Designing a minibinder for the copper chaperone PCu(A)C

Methionine is the signature residue of this site on PCu(A)C, a copper chaperone from Alphaproteobacteria. Its flexible, greasy side chain turns up all over the strands and loops that face our 92-residue minibinder. Every structure and effect described here comes from computation, not measurement.

The target: MRLIKEISFATALTLASLYSIATSQAQEIHTGSLTIDHPWSRQSPMAANVAAGFMKITNAGTEDDTLVKATASISGNVQLHDMKMENDVMKMFEVEGGIVIPAGQTVELKPRSLHIMFMDVTAQPKEGETFTGTLVFEKAGVVTVDFEVMGPMAGMN

The starting binder: ELKVFFFKNIDDFFDFLLEPFKGIIKKGEEKTFKSKNKETGKKRGVILKMDEKGELSAKFTKEDPDDDLDDITDEEMEQFMEKFFEEYYKNQ

Co-folded model of the target and the binder:
Amino acid sequence: MRLIKEISFATALTLASLYSIATSQAQEIHTGSLTIDHPWSRQSPMAANVAAGFMKITNAGTEDDTLVKATASISGNVQLHDMKMENDVMKMFEVEGGIVIPAGQTVELKPRSLHIMFMDVTAQPKEGETFTGTLVFEKAGVVTVDFEVMGPMAGMN
Amino acid sequence: ELKVFFFKNIDDFFDFLLEPFKGIIKKGEEKTFKSKNKETGKKRGVILKMDEKGELSAKFTKEDPDDDLDDITDEEMEQFMEKFFEEYYKNQ
């Protein structure tokens, strides 16, 4: 009886506070020798059926690691991409073999460069929302992340 | 509803176009959008293309090989944006 009462009152207040806090701060995840800083996405101004994922990944270890796969709650088909401007042609292509995170270095996934592409998105993410995903590294294993959905102009200058 | 977008560089412009088109363009397809500069008469275009390997690309096209594309106007960019929105929503 007494325990059930205390749980009911504390649960209501705690859940409201946690949701507010969780939506207001950039995520930093530590896993083995890797640090993953601020996984983010952006709302599409065109209501597209794709979305992109971005972050920084720092490898403080002595061995290379490789991001080989990603998943997300919003997509059943996720690809790793790069973009390059070569001879006045912007190209977007799937990265073969994954994204290497060299020992002692930081790799940035960002607009117009390396990124995660979520395909076949039916519930388009909106600014201010979050969605859950996983990153699969050859050495660090599986890491759960939350992507912060930014506004449509995020990452543009 | 069309929002006003201002791109300070070609990289941002092409990135804005390529991301949503990845979801609708098929291997071996291309889309070309033509424009004309009203003051100089220069004829230009933008081509989006997915090759048979699945590589997606964007570039300007030009009729005059000596056109260095250094004077693309805000009006030309708006024309490209309008045509892209029309083509994108036609495929929805």

Each candidate makes its changes to the best design so far and is compared with it.

1. With G23Y in place, the binder is predicted to underperform the starting design. Gly23, in the binder's first helix, makes a backbone hydrogen bond to the target's Asn49. Tyrosine packs against target Asn49 and Val50 and hydrogen bonds to Asp120, but binder Lys22 loses target His81 and Met92, and binder Phe14 loses Met85. The ring may win its contacts by unsettling the helix. Glycine stays.

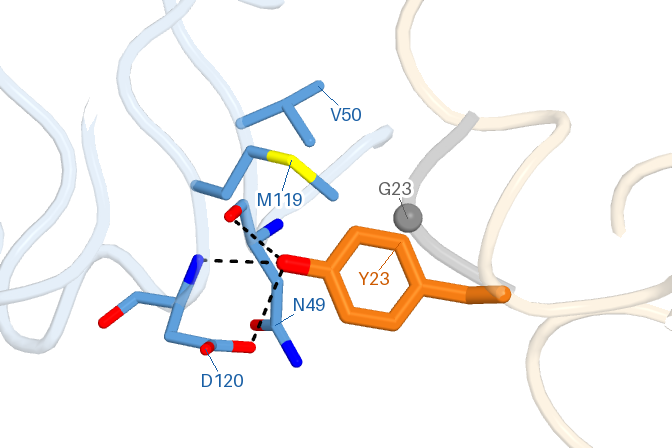
G23Y near target Asn49, Val50 and Asp120, with the old side chain in gray, the new in orange and target residues in blue. Only one of the repeated predictions is pictured each time, with dashes for its possible hydrogen bonds; the text counts only contacts that most of the models share.

2. Predicted binding after D12G+L56Q is far weaker. In the first helix, Asp12 forms a salt bridge with target Arg112, while Leu56, in the third strand, packs against target Met92 and pairs with its backbone. The candidate has no reliable modelled placement, so the loss could come from either the missing charge or the polar replacement for leucine. Both changes are dropped.

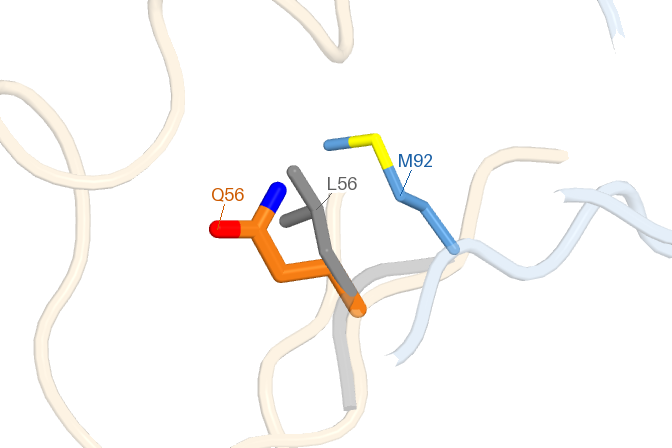
L56Q beside target Met92.

3. Once the V4K variant is adopted, the binder is expected to hold the target more tightly. Position 4 lies in the binder's opening loop, and neither valine nor lysine keeps a steady contact with the target here, so the contacts do not explain the gain. This becomes the best design so far.

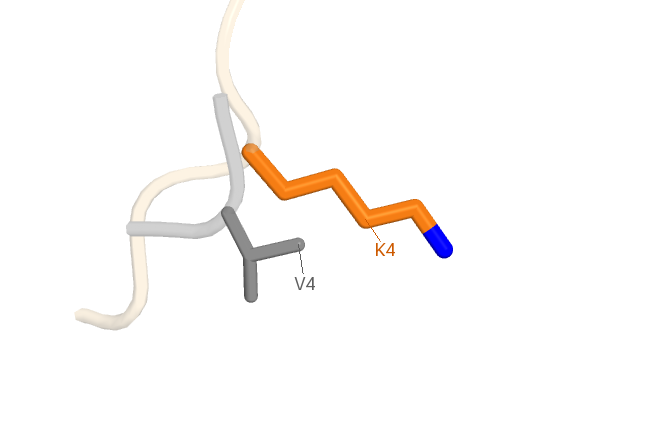
V4K, with no target residue close enough to draw.

4. With L18D+Y88E in place, the binder appears in the model to fall far short of the best design so far. Leu18, in the first helix, rests on target Met83 and Met90, and Tyr88, in the second, on target Met46. No dependable complex emerges. Carboxylates are plausibly poor partners for these methionines, though the blame cannot be divided. Neither change is kept.

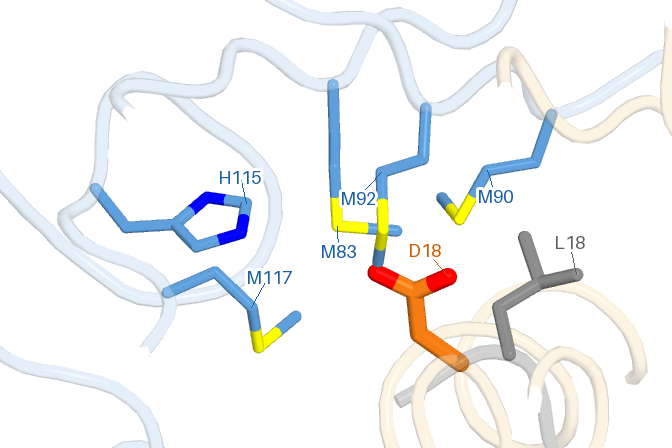
L18D laid onto the earlier design's pose, near target Met83, Met90 and Met92.

5. Computed binding after D12W+G54I is weaker. Tryptophan lies against target Pro111, Arg112 and Met156, but gives up Asp12's salt bridge to Arg112 and its hydrogen bond to the Asn157 backbone. Ile54, in the binder's third strand, only grazes the target, as glycine did. Extra packing may be a poor trade for those polar links, and the pair is discarded.

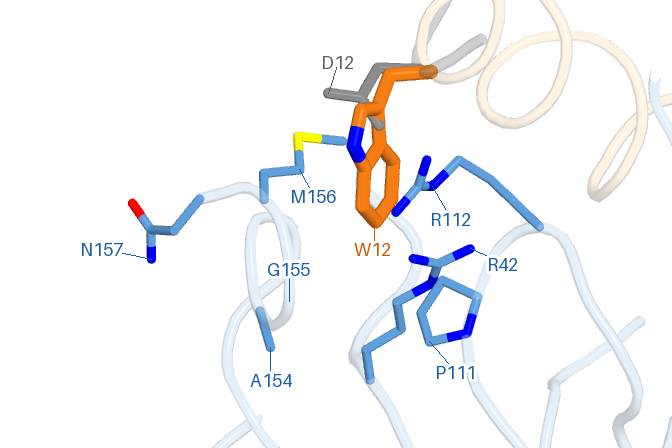
D12W among target Pro111, Arg112, Met156 and Asn157.

6. Once D11M+Y88L is introduced, the binder is predicted to bind about as before. In the first helix, Met11 keeps aspartate's contact with target Met90 and adds Met85 and Arg112. Leu88 trades target Met46 for Pro45 and Ala47, while binder Phe16 loses Pro45 and binder Pro20 loses Met46. Gains and losses may cancel, and the best design so far is unchanged.

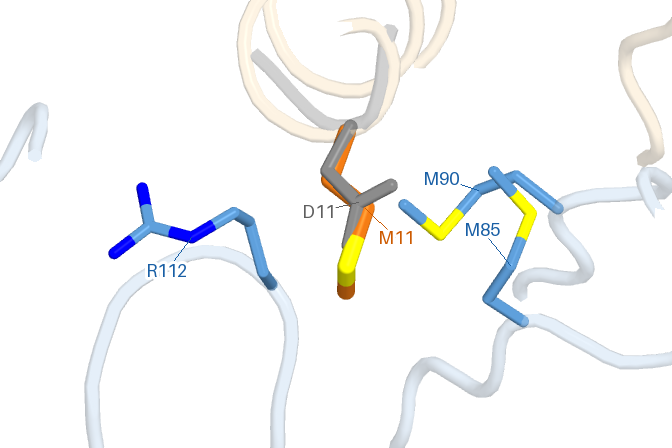
D11M near target Met85, Met90 and Arg112.

7. With F14N+E19Q in place, the binder is modelled as greatly underperforming the best design so far. Both positions are in the first helix. Phe14 spans target Met85 and Met90, whereas asparagine reaches only Met90. Gln19 still touches target Met117 but lacks the charge for Glu19's salt bridge with Arg42. Either loss could be costly, and both original residues stay.

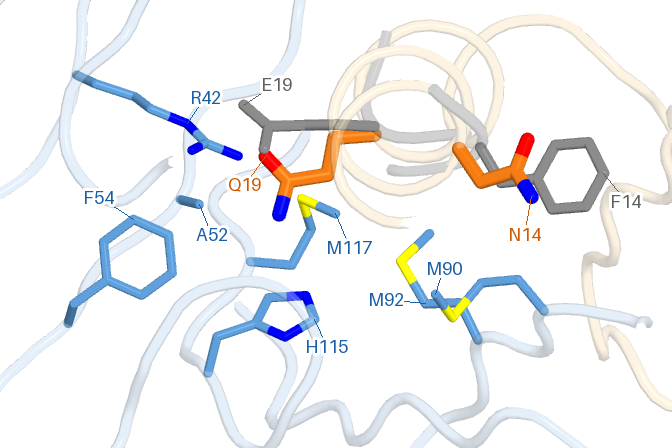
F14N+E19Q with target Arg42, Met90 and Met117.

8. Predicted binding after F7E+F14T is much weaker. Phe7, in the opening loop, leans on target Met156, while glutamate finds no lasting partner. Thr14, like Asn14, keeps target Met90 and loses Met85. That repetition suggests position 14 needs a large nonpolar side chain, although neither candidate tests it alone. The pair is set aside.

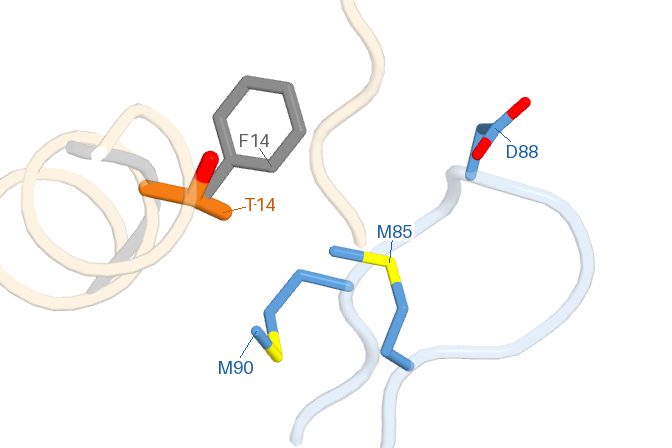
F14T near target Met85, Asp88 and Met90.

9. Once F5Y+Y88L is introduced, the binder is computed to grip the target more tightly. In the opening loop, Tyr5 keeps phenylalanine's contact with target Met153 and exchanges Pro45 for Pro152. Leu88 again settles on target Pro45 and Ala47, and binder Glu1 now packs against Pro45 and Met46 and hydrogen bonds to the Met46 backbone. The binder seems to fit this target loop better, though neither change can be credited alone. Both join Lys4 in the best design so far.

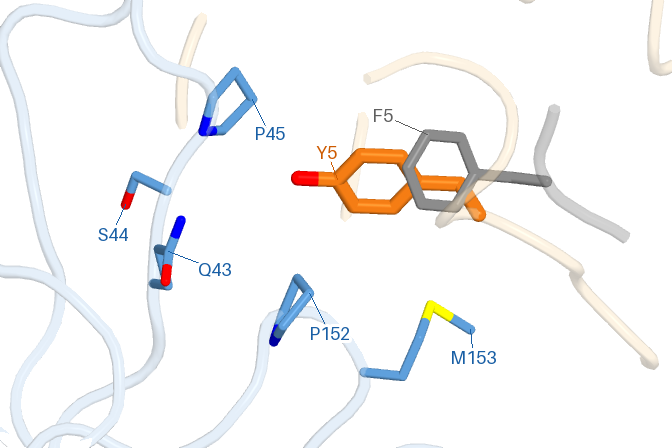
F5Y near target Pro45, Pro152 and Met153.

10. With E1K+L88W in place, the binder is predicted to trail the best design so far. Lys1 retains none of Glu1's hold on target Pro45 and Met46. Trp88 moves from leucine's partners, Pro45 and Ala47, to Met46 and Ala48, and binder Lys4 and Tyr5 both lose target Pro152. A loosened opening loop may be the cost. Glu1 and Leu88 remain.

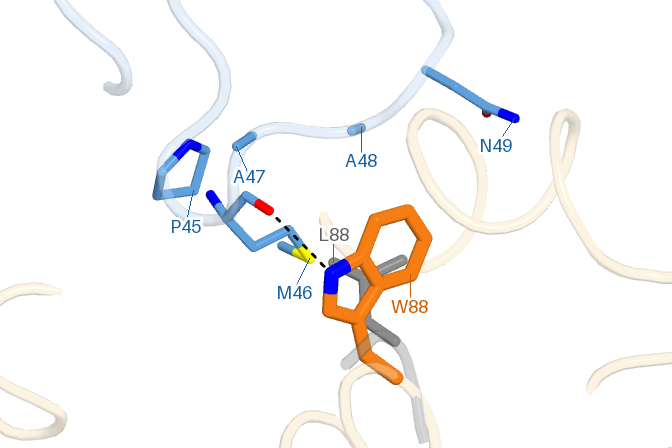
L88W along the target loop from Pro45 to Asn49.

11. Expected binding after L56V+Y89K is about the same. Val56 preserves the backbone pairing with target Met92 and also packs against it, as might suit a nonpolar residue that favors strands. In the second helix, Lys89 only brushes target Ala47, where tyrosine packed. Neither change is carried forward.

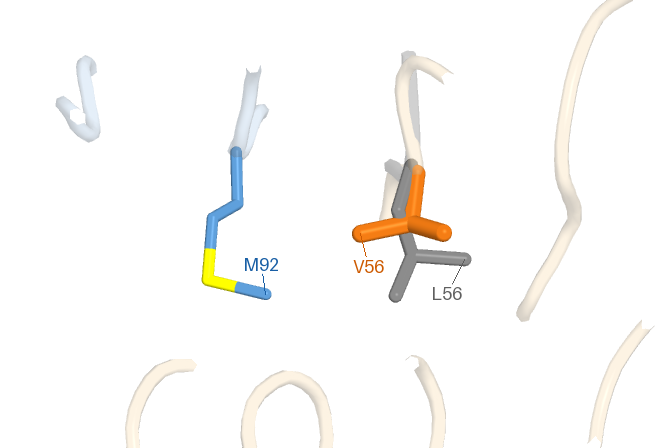
L56V beside target Met92.

12. Once I10K is introduced, the binder is predicted to bind much as it did. Ile10, in the first helix, hardly reaches target Met85. Lysine packs against it and forms a salt bridge with target Asp88. Such a bridge may gain little if water competes for both charges. Isoleucine stays.

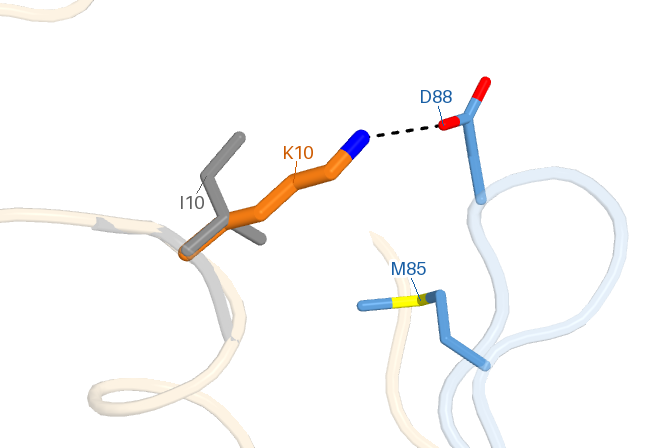
I10K with target Met85 and Asp88.

13. With L2N in place, the binder appears in the model to roughly match the best design so far. Neither residue at this loop position steadily touches the target. Binder Glu1 loses target Pro45 and its hydrogen bond to Met46, and binder Lys4 loses Pro152, so those contacts may be dispensable. Leucine is retained.

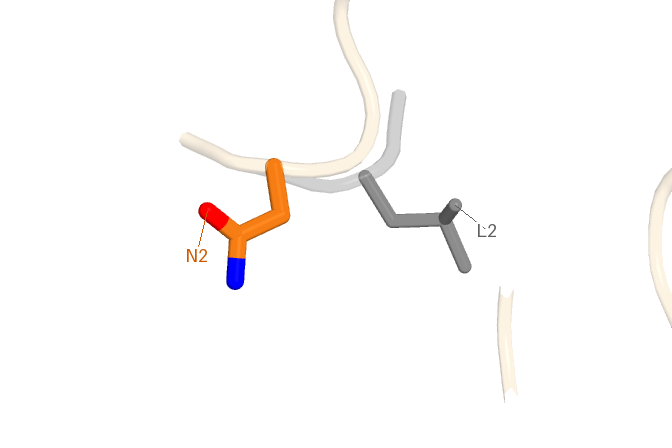
L2N, with no target residue near enough to draw.

14. Computed binding after D11E+D12L is weaker. Glu11 adds target Met85 to aspartate's contact with Met90. Leu12 packs on target Arg112 and Met156 but, like tryptophan, forfeits the salt bridge and the hydrogen bond to Asn157. Binder Glu1 also lets go of the target. Suspicion again falls on losing Asp12, and the pair is dropped.

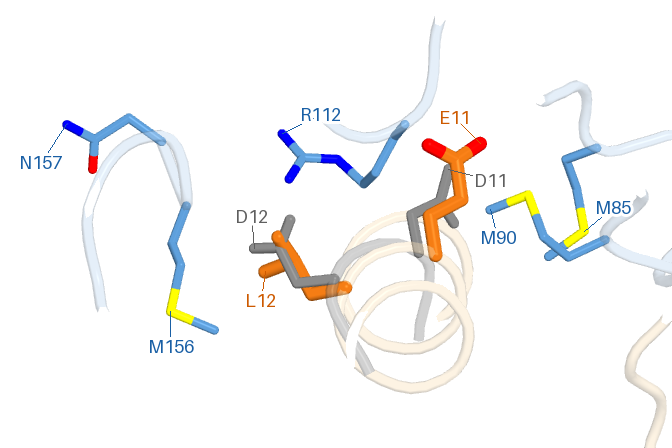
D11E+D12L near target Met85, Met90, Arg112 and Met156.

15. Once A58P is introduced, the binder is expected to hold the target far more loosely. Ala58, in the third strand, hydrogen bonds backbone to backbone with target Met90. Proline has no amide hydrogen and fits strands poorly, so it probably breaks this pairing. The model finds no convincing placement, and alanine stays.

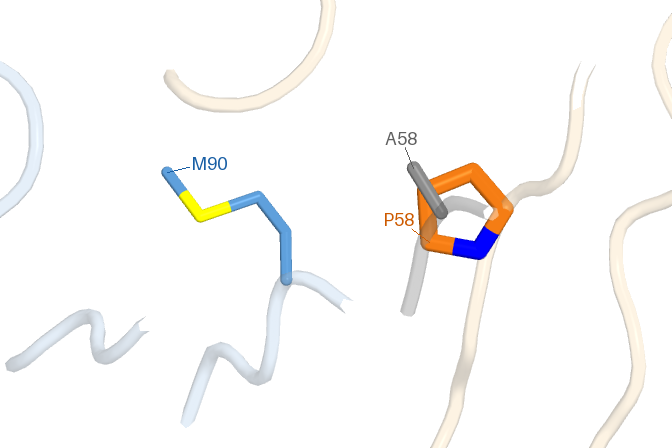
A58P beside target Met90.

The best design overall carries V4K+F5Y+Y88L and is predicted to bind better than the start, with a confidently modelled interface.

The final binder: ELKKYFFKNIDDFFDFLLEPFKGIIKKGEEKTFKSKNKETGKKRGVILKMDEKGELSAKFTKEDPDDDLDDITDEEMEQFMEKFFEELYKNQ

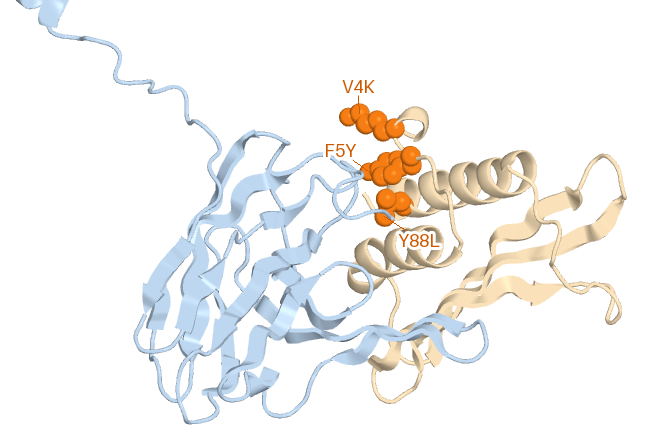
The final complex, with the target in pale blue, the binder in pale orange and side chains that differ from the start as orange spheres.

What does this target want? The predictions favor nonpolar side chains at binder Phe14 and Leu18, covering target Met83, Met85 and Met90. Beside them belong acids, with binder Asp12 facing target Arg112, and binder Asp15 and Glu19 facing Arg42. Binder positions 56 and 58 should keep their backbone pairing with target Met92 and Met90, with leucine or valine at 56 and alanine at 58. Around the target's loops, the favored combination is Lys4, Tyr5, Phe7 and Leu88 on the binder.

The predictions argue against proline at 58 and a bulky tyrosine at 23. More tentatively, since these changes came in pairs, they disfavor small polar residues at 14 and 18 and removing the charge at 12 or 19. Added contacts alone do not ensure better predicted binding.